# Mutating a Nanobody Against Immunity Protein 40

The target is Immunity protein 40 from Atopobium.

Target sequence: MENLKQETLEIMSKYGKGIDDIAFVCGDDYIIPTELFWKRADTEYEPSFGIVDVATDLKVVFCDGSWLERHNYDCSEWWEYKKTPSENDMVLERDVPSLFGWDDTLNEIRQGL

Starting nanobody, numbered sequentially along the chain: QVQLQESGGGLVQAGGSLRLSCAASGNRLVILINGWYRQAPGKEREFVASIYINGRINYADSVKGRFTISRDNAKNTVYLQMNSLKPEDTAVYYCAVLAVRLGPPLELYEYWGQGTQVTVSS

Predicted starting complex, target first:
């Protein structure tokens, strides 16, 4: 069991996003009020072993043009962070000890998490 | 299609003011960021000001306190009020937007206006 609000805050923190960084929350066809999203997301749900529960088109869009979207596979669902590469972020060049980290991002691998 | 319509440029005396406008039109697009950039002859294009959909505003240090960006959401128009103009502000001013098209997939678009000349005489 997971709380969607807590899950959202956790992935936001992982990618350095605060509440002030949210531009809007939306589906494929319309925007929903961000306050409504936070109220509705404060709910327990089962992300594993079942039918996908969270709206499949739900997204949280950030002011820099990155966003969270729902992904699912094999009876599990989760947030994924998406970002169109931009020249501002691409000017930072870093070495990494590996490309492999068992469900880690490059930044988590670099930091040893 | 998104089109940006700039207006308000021209010739002004130093110490004067101008107000630039940039009206955006487009189908199913949500504007995340409206921005103003400028390019003087022989120089690279530089950031001037931006306003985000959530109301966050940024200014280049060279214009803080003199320029004000604002937005009229009903008209899909952004404004740049330029006060206390200096000859160094002479440039072509471009509006730009970062927009998103909702739907599968979510797509980001960057659009630029044609530019409007601002000339500040001493």
């Amino acid at each position: 069991m997971e709380n969607l609000k807590q899950e959202t805050l956790e992935i936001m923190s992982k990618y350095g996003k605060g509440i002030d960084d949210i531009a809007f929350v939306c589906g494929d066809d319309y925007i929903i009020p961000t306050e409504l999203f936070w109220k509705r997301a404060d709910t327990e749900y089962e992300p594993s072993f079942g039918i996908v529960d969270v709206a499949t088109d739900l997204k949280v869009v950030f002011c820099d043009g990155s966003w969270l979207e729902r992904h699912n596979y094999d009876c599990s669902e989760w947030w994924e962070y998406k970002k169109t590469p931009s020249e501002n972020d691409m000017v930072l060049e870093r070495d990494v000890p590996s490309l492999f980290g068992w469900d880690d991002t490059l930044n988590e691998i670099r930091q040893g998490l | 299609q998104v089109q940006l319509q700039e207006s308000g440029g021209g010739l002004v005396q130093a110490g004067g003011s101008l107000r630039l406008s940039c009206a955006a039109s487009g189908n199913r697009l949500v504007i995340l960021i409206n921005g103003w950039y400028r390019q003087a002859p022989g120089k690279e294009r530089e950031f001037v000001a931006s306003i985000y959909i959530n109301g966050r505003i940024n200014y280049a240090d060279s214009v803080k306190g003199r320029f004000t960006i604002s937005r009229d959401n009903a008209k899909n128009t952004v404004y740049l009020q330029m006060n206390s103009l200096k000859p160094e502000d002479t440039a072509v001013y471009y509006c730009a937007v970062l927009a998103v098209r909702l739907g599968p997939p979510l797509e980001l678009y960057e659009y630029w206006g044609q530019g409007t000349q601002v000339t500040v005489s001493s």

Every structure and outcome here reflects how a computational model sees the interface, and none is a laboratory measurement.

## Round 1: I53L + L98F

The binder's Ile53, in CDR2, rests against target Ala23 and Phe24, while its Leu98, in CDR3, only grazes target Asp64 and Gly65. For the I53L + L98F variant, we'd expect binding to be weaker than the starting sequence's.

The model cannot place this variant reliably. Leucine branches farther from the backbone than isoleucine and may fit the target's strand less well, but the added bulk at position 98 could also be responsible. The starting sequence remains the parent sequence, the best design so far and the basis for the next mutation.

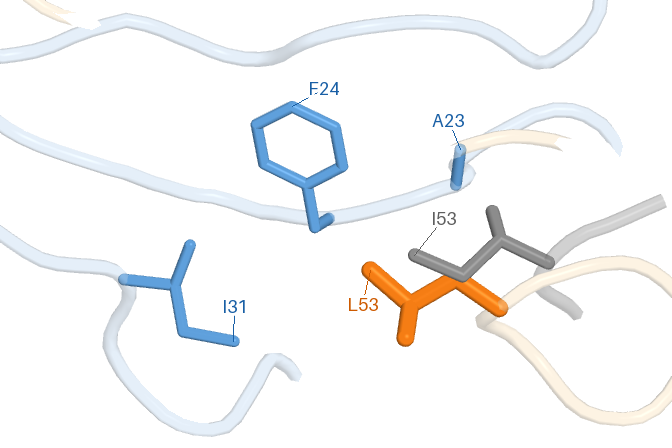
Close-up of I53L, with the old side chain in gray, the new one in orange, and target Ala23, Phe24 and Ile31 in blue. The close-ups each come from a single predicted structure, whose polar contacts are dashed; the text counts only contacts that most of the models share.

## Round 2: R28G

Arg28, in the binder's CDR1, makes only glancing contact with the target's Asp28. If R28G is made, binding to the target is likely to be comparable.

The glycine has no lasting contact with the target. Opposite charges can lie close together without forming a useful salt bridge, and this arginine appears dispensable. With no gain, the parent sequence is kept.

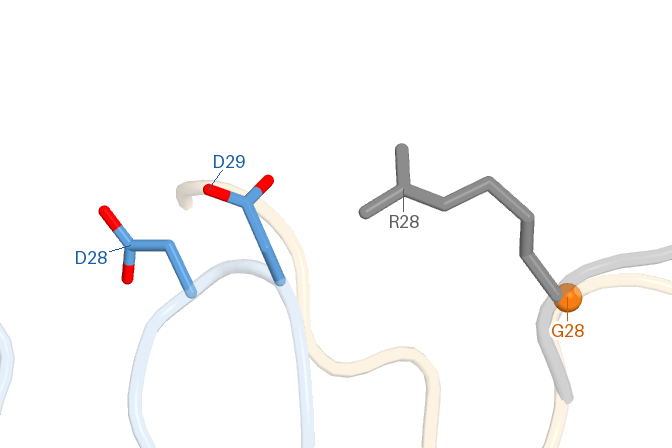
Close-up of R28G with target Asp28 and Asp29.

## Round 3: V30I + N54F

The binder's Val30, in CDR1, lies against target Phe24 and Ile31, and its Asn54, in CDR2, hydrogen bonds to the backbone of target Asp20. With V30I + N54F, this binder is predicted to grip the target far worse.

No dependable pose emerges. Phenylalanine's ring cannot replace the amide's hydrogen bond, and isoleucine may crowd a site that valine already fills. The two effects cannot be separated, and both mutations are dropped.

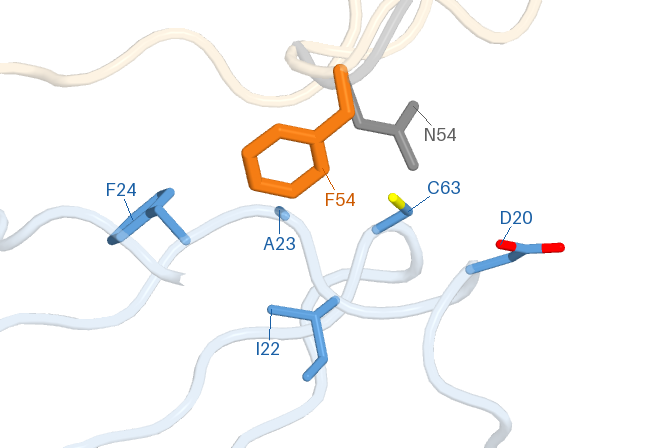
Close-up of N54F, laid onto the parent sequence's pose, with target Asp20, Ile22, Ala23, Phe24 and Cys63.

## Round 4: N54E

Here the binder's Asn54, the hydrogen bond partner of the target's Asp20 backbone, is changed alone. Bearing the N54E substitution, the binder is expected to bind the target less strongly.

Its position on the target becomes uncertain. Glutamate is polar, but its charged side chain cannot donate a hydrogen bond, and it would sit near the target's acidic Asp20 and Asp21. Lost bonding and repulsion are both plausible causes, and Asn54 stays.

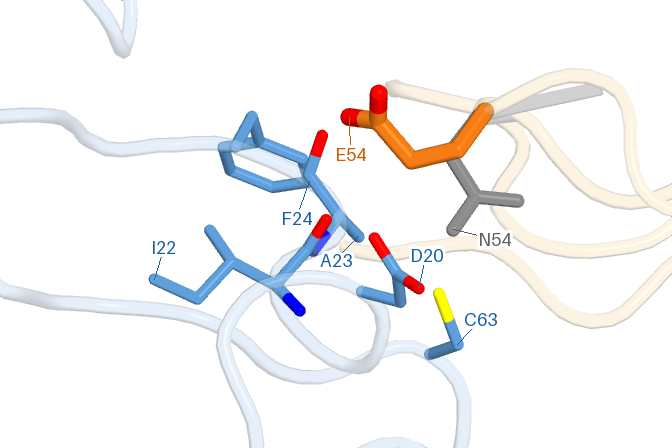
Close-up of N54E with target Asp20, Ile22, Ala23, Phe24 and Cys63.

## Round 5: I33R + E110D

The binder's Ile33, in CDR1, brushes target Cys63, while its Glu110, in CDR3, has no persistent partner on the target. With I33R + E110D, the binder may well bind the target just as before.

Neither new residue engages the target steadily. Both positions seem to lie outside the core of the interface, which could explain how a long cation replaces a hydrophobic residue without apparent cost. The parent sequence is unchanged.

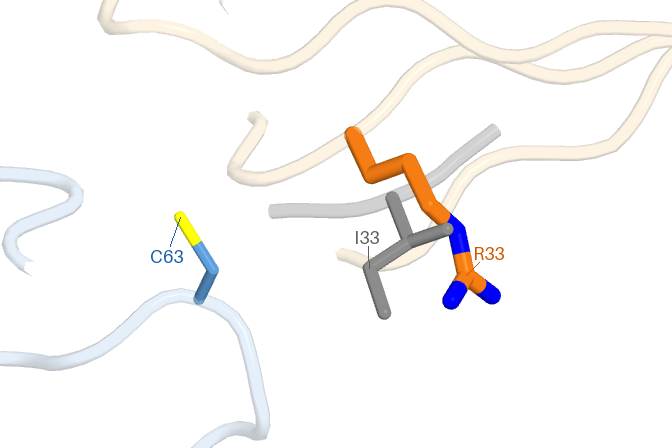
Close-up of I33R with target Cys63.

## Round 6: I53L + L106I

The binder's Ile53 meets target Ala23 and Phe24, and its Leu106, in CDR3, lies against target Lys59 and Trp67. For binding to the target, I53L + L106I is predicted to be harmful.

The model finds no convincing placement. Both mutations preserve size and hydrophobicity, so shape is the likely issue. I53L has now appeared in two weaker variants, which casts suspicion on it without clearing L106I. Neither is carried forward.

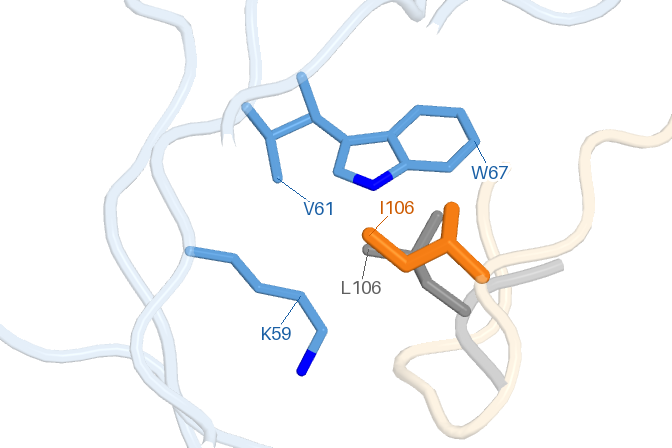
Close-up of L106I with target Lys59, Val61 and Trp67.

## Round 7: L98F + P104V

In the binder's CDR3, Leu98 skims target Asp64 and Gly65, and Pro104 sits against target Asp28. For the L98F + P104V variant, we'd expect binding to be on par with the parent sequence's.

Neither new side chain holds a steady contact, but others shift. Binder Ile53 exchanges target Phe24 for Cys63, binder Leu102 loses target Cys26 and Tyr30, and binder Leu108 gains a backbone hydrogen bond to target Thr84. Gains and losses may roughly cancel, and the parent sequence stands. Since Phe98 is tolerated here, I53L looks the likelier cause of the decline in round 1.

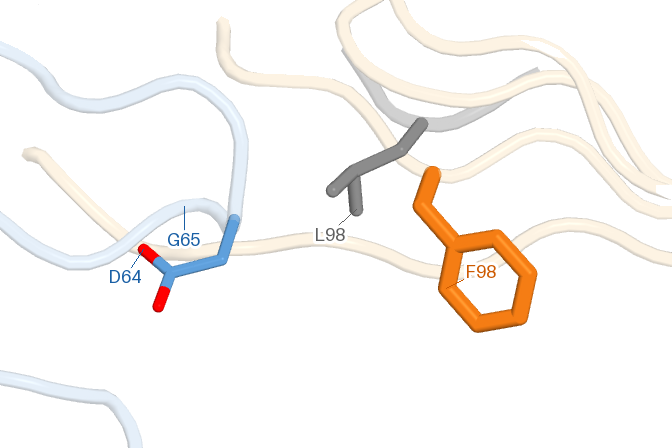
Close-up of L98F with target Asp64 and Gly65.

## Round 8: G103H

Gly103, in the binder's CDR3, forms a backbone-to-backbone hydrogen bond with target Asp28. If G103H is made, binding to the target is likely to be poorer.

The variant has no well-defined pose. Histidine retains the backbone groups, but glycine permits close approach and backbone angles that other residues disfavor. A side chain here probably obstructs that geometry, and the glycine is retained.

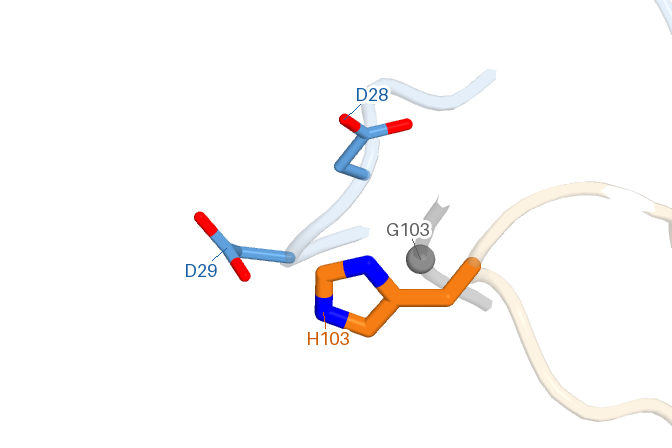
Close-up of G103H with target Asp28 and Asp29.

## Round 9: L98T + L102V

The binder's Leu98 makes marginal contact with target Asp64 and Gly65, whereas its Leu102, also in CDR3, nestles among target Phe24, Cys26 and Tyr30. With L98T + L102V, this binder is predicted to grip the target worse.

The model does not settle on a bound arrangement. Valine may be too short to cover the largely hydrophobic patch that leucine reaches, although the polar threonine could contribute too. Both mutations are set aside.

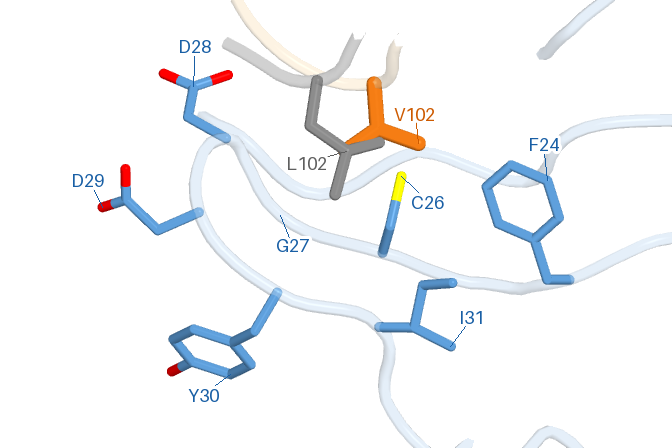
Close-up of L102V with target Phe24 and the stretch from Cys26 to Ile31.

## Round 10: R28G + L108F

The binder's Arg28 lightly touches target Asp28, and its Leu108, in CDR3, rests on target Gly65. Bearing the R28G + L108F substitutions, the binder is expected to bind the target more strongly.

Phe108 keeps the contact with Gly65 and extends to target Trp67, while binder Arg56 now also leans on target Cys63. Gly28 again has no steady partner. Because R28G alone makes little difference in round 2, L108F probably supplies the gain. A glycine on the target leaves room for a flat ring, and the nearby tryptophan offers aromatic packing. This variant becomes the parent sequence.

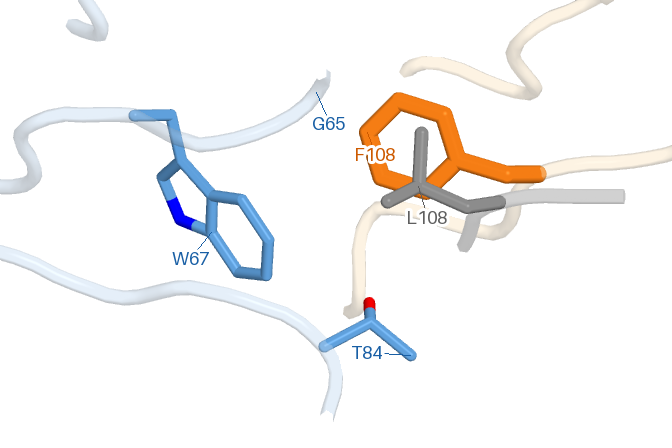
Close-up of L108F with target Gly65, Trp67 and Thr84.

## Round 11: N54E

In the new parent sequence, binder Asn54 hydrogen bonds to the backbones of target Asp20 and Ile22 and lies against Ile22 and Ala23. With N54E, the binder may well bind the target far less avidly.

As in round 4, no reliable pose results. The steeper penalty may reflect the more extensive contacts that asparagine now makes. This site seems to need a compact, neutral hydrogen bond donor, which neither glutamate nor phenylalanine provides. Asn54 is kept.

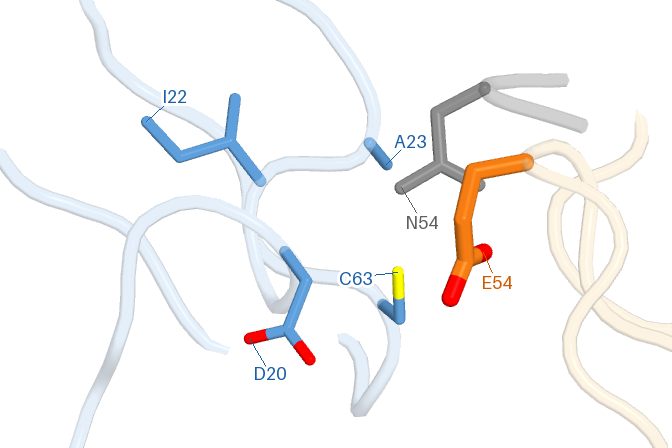
Close-up of N54E with target Asp20, Ile22, Ala23 and Cys63.

## Round 12: L102H + L106W

The binder's Leu102 occupies the patch formed by target Phe24, Cys26 and Tyr30, and its Leu106 adjoins target Lys59 and Trp67. For binding to the target, L102H + L106W is predicted to be very harmful.

The model cannot position the variant with confidence. Histidine brings a polar ring to a mostly nonpolar surface, and tryptophan may be too large for the space at position 106. Either could be responsible, so the parent sequence keeps both leucines.

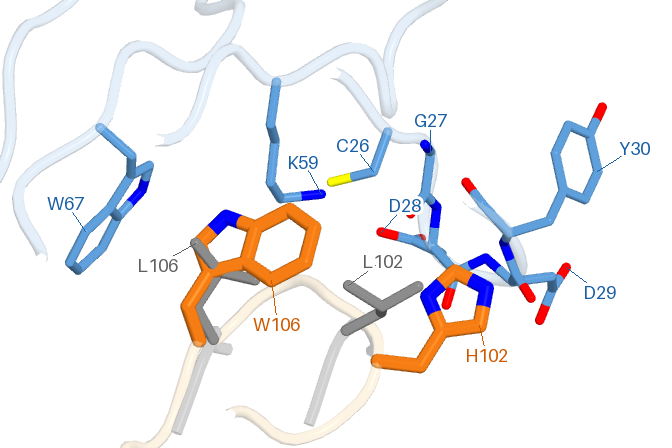
Close-up of L102H + L106W, laid onto the parent sequence's pose, with target Cys26 to Tyr30, Lys59 and Trp67.

## Round 13: I53V

The binder's Ile53 spans target Ala23 and Phe24. For the I53V variant, we'd expect binding to be weaker than the parent sequence's.

Val53 still touches Ala23 but no longer reaches Phe24. Valine shares isoleucine's branch point and is one carbon smaller, so lost reach is the likely cause. Together with the leucine variants, this suggests that both length and branching matter. Ile53 stays.

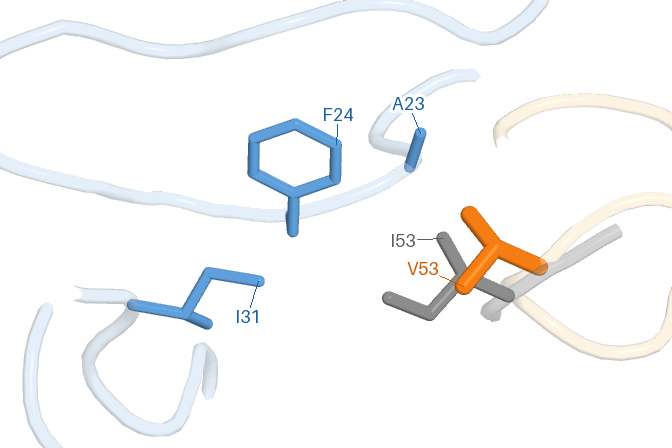
Close-up of I53V with target Ala23, Phe24 and Ile31.

## Round 14: N34T + P105H

Neither the binder's Asn34, in CDR1, nor its Pro105, in CDR3, touches the target consistently. If N34T + P105H is made, binding to the target is likely to be better.

The new side chains also lack steady contacts, but binder Gly103 gains a backbone hydrogen bond to target Lys59. Replacing a rigid proline may let CDR3 settle differently, or threonine may support the loops from within. Neither mutation can be credited alone, and both enter the parent sequence.

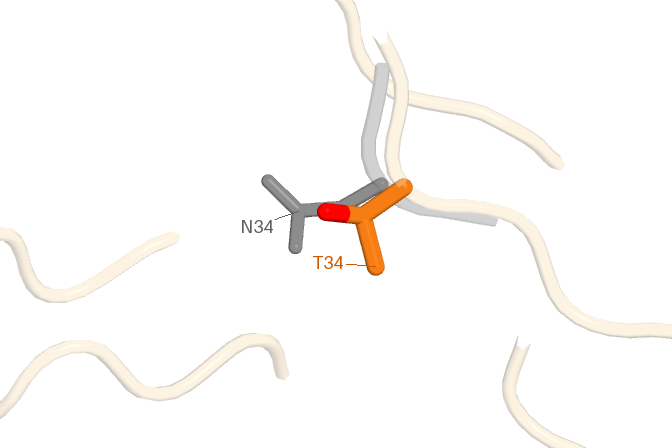
Close-up of N34T, with no target residue near enough to be drawn.

## Round 15: Y52F + P104G

The binder's Tyr52, in CDR2, lies against target Cys63, and its Pro104 against target Asp28. With Y52F + P104G, this binder is predicted to grip the target worse.

Phe52 preserves the Cys63 contact, while Gly104 trades proline's packing for a backbone hydrogen bond to Asp28. A second consecutive glycine may make the loop too flexible for that bond to compensate, though the missing tyrosine hydroxyl could also matter. Neither mutation is adopted.

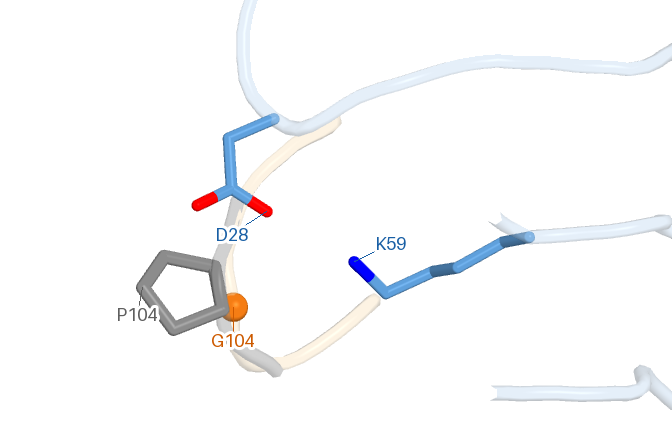
Close-up of P104G with target Asp28 and Lys59.

## Round 16: I33E

The binder's Ile33 has only a faint contact with target Cys63. Bearing the I33E substitution, the binder is expected to bind the target more strongly.

Glu33 has no stable partner on the target, so the contacts do not explain the gain. Arginine here, tested alongside E110D, makes little difference, so merely removing isoleucine is probably not enough. An indirect effect on the binder's loops is possible. The mutation is kept.

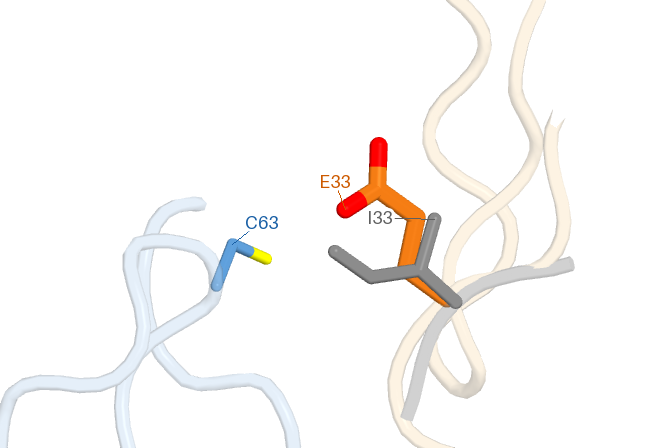
Close-up of I33E with target Cys63.

## The Final Design

The best design carries R28G + I33E + N34T + P105H + L108F. It is predicted to bind far better than the starting nanobody, although confidence in its modelled interface is moderate.

Final sequence: QVQLQESGGGLVQAGGSLRLSCAASGNGLVILETGWYRQAPGKEREFVASIYINGRINYADSVKGRFTISRDNAKNTVYLQMNSLKPEDTAVYYCAVLAVRLGPHLEFYEYWGQGTQVTVSS

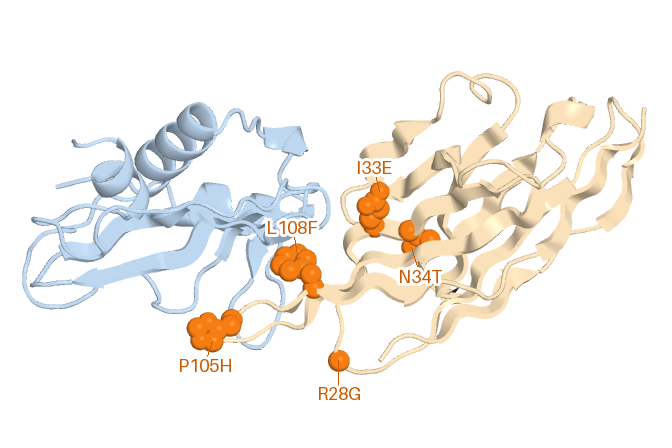
The whole final complex, with the target in pale blue, the binder in pale orange, and side chains that differ from the start as orange spheres.

## What This Target Wants

The predictions favor closely fitted aliphatic side chains around target Phe24, supplied by binder Val30, Leu32, Ile53, Val100 and Leu102. Near target Trp67, they favor leucine at binder position 106 and phenylalanine at 108. Binder Tyr52 and Arg56 cover target Cys63, and Arg56 also forms a salt bridge with target Asp21.

The target's backbone is best met by the binder's small Asn54 amide, at Asp20 and Ile22, and by its unobstructed Gly103, at Asp28 and Lys59. Away from the direct contacts, the model prefers binder Glu33 and the pairing of Thr34 with His105, for reasons that remain uncertain.

The predictions argue against shortening or rebranching binder Ile53, placing an acid at position 54, or adding bulk at 103. Variants that put a ring at 54, replace Val30, Leu102 or Leu106, or combine Phe52 with Gly104 also fare worse, though only paired mutations support those cautions.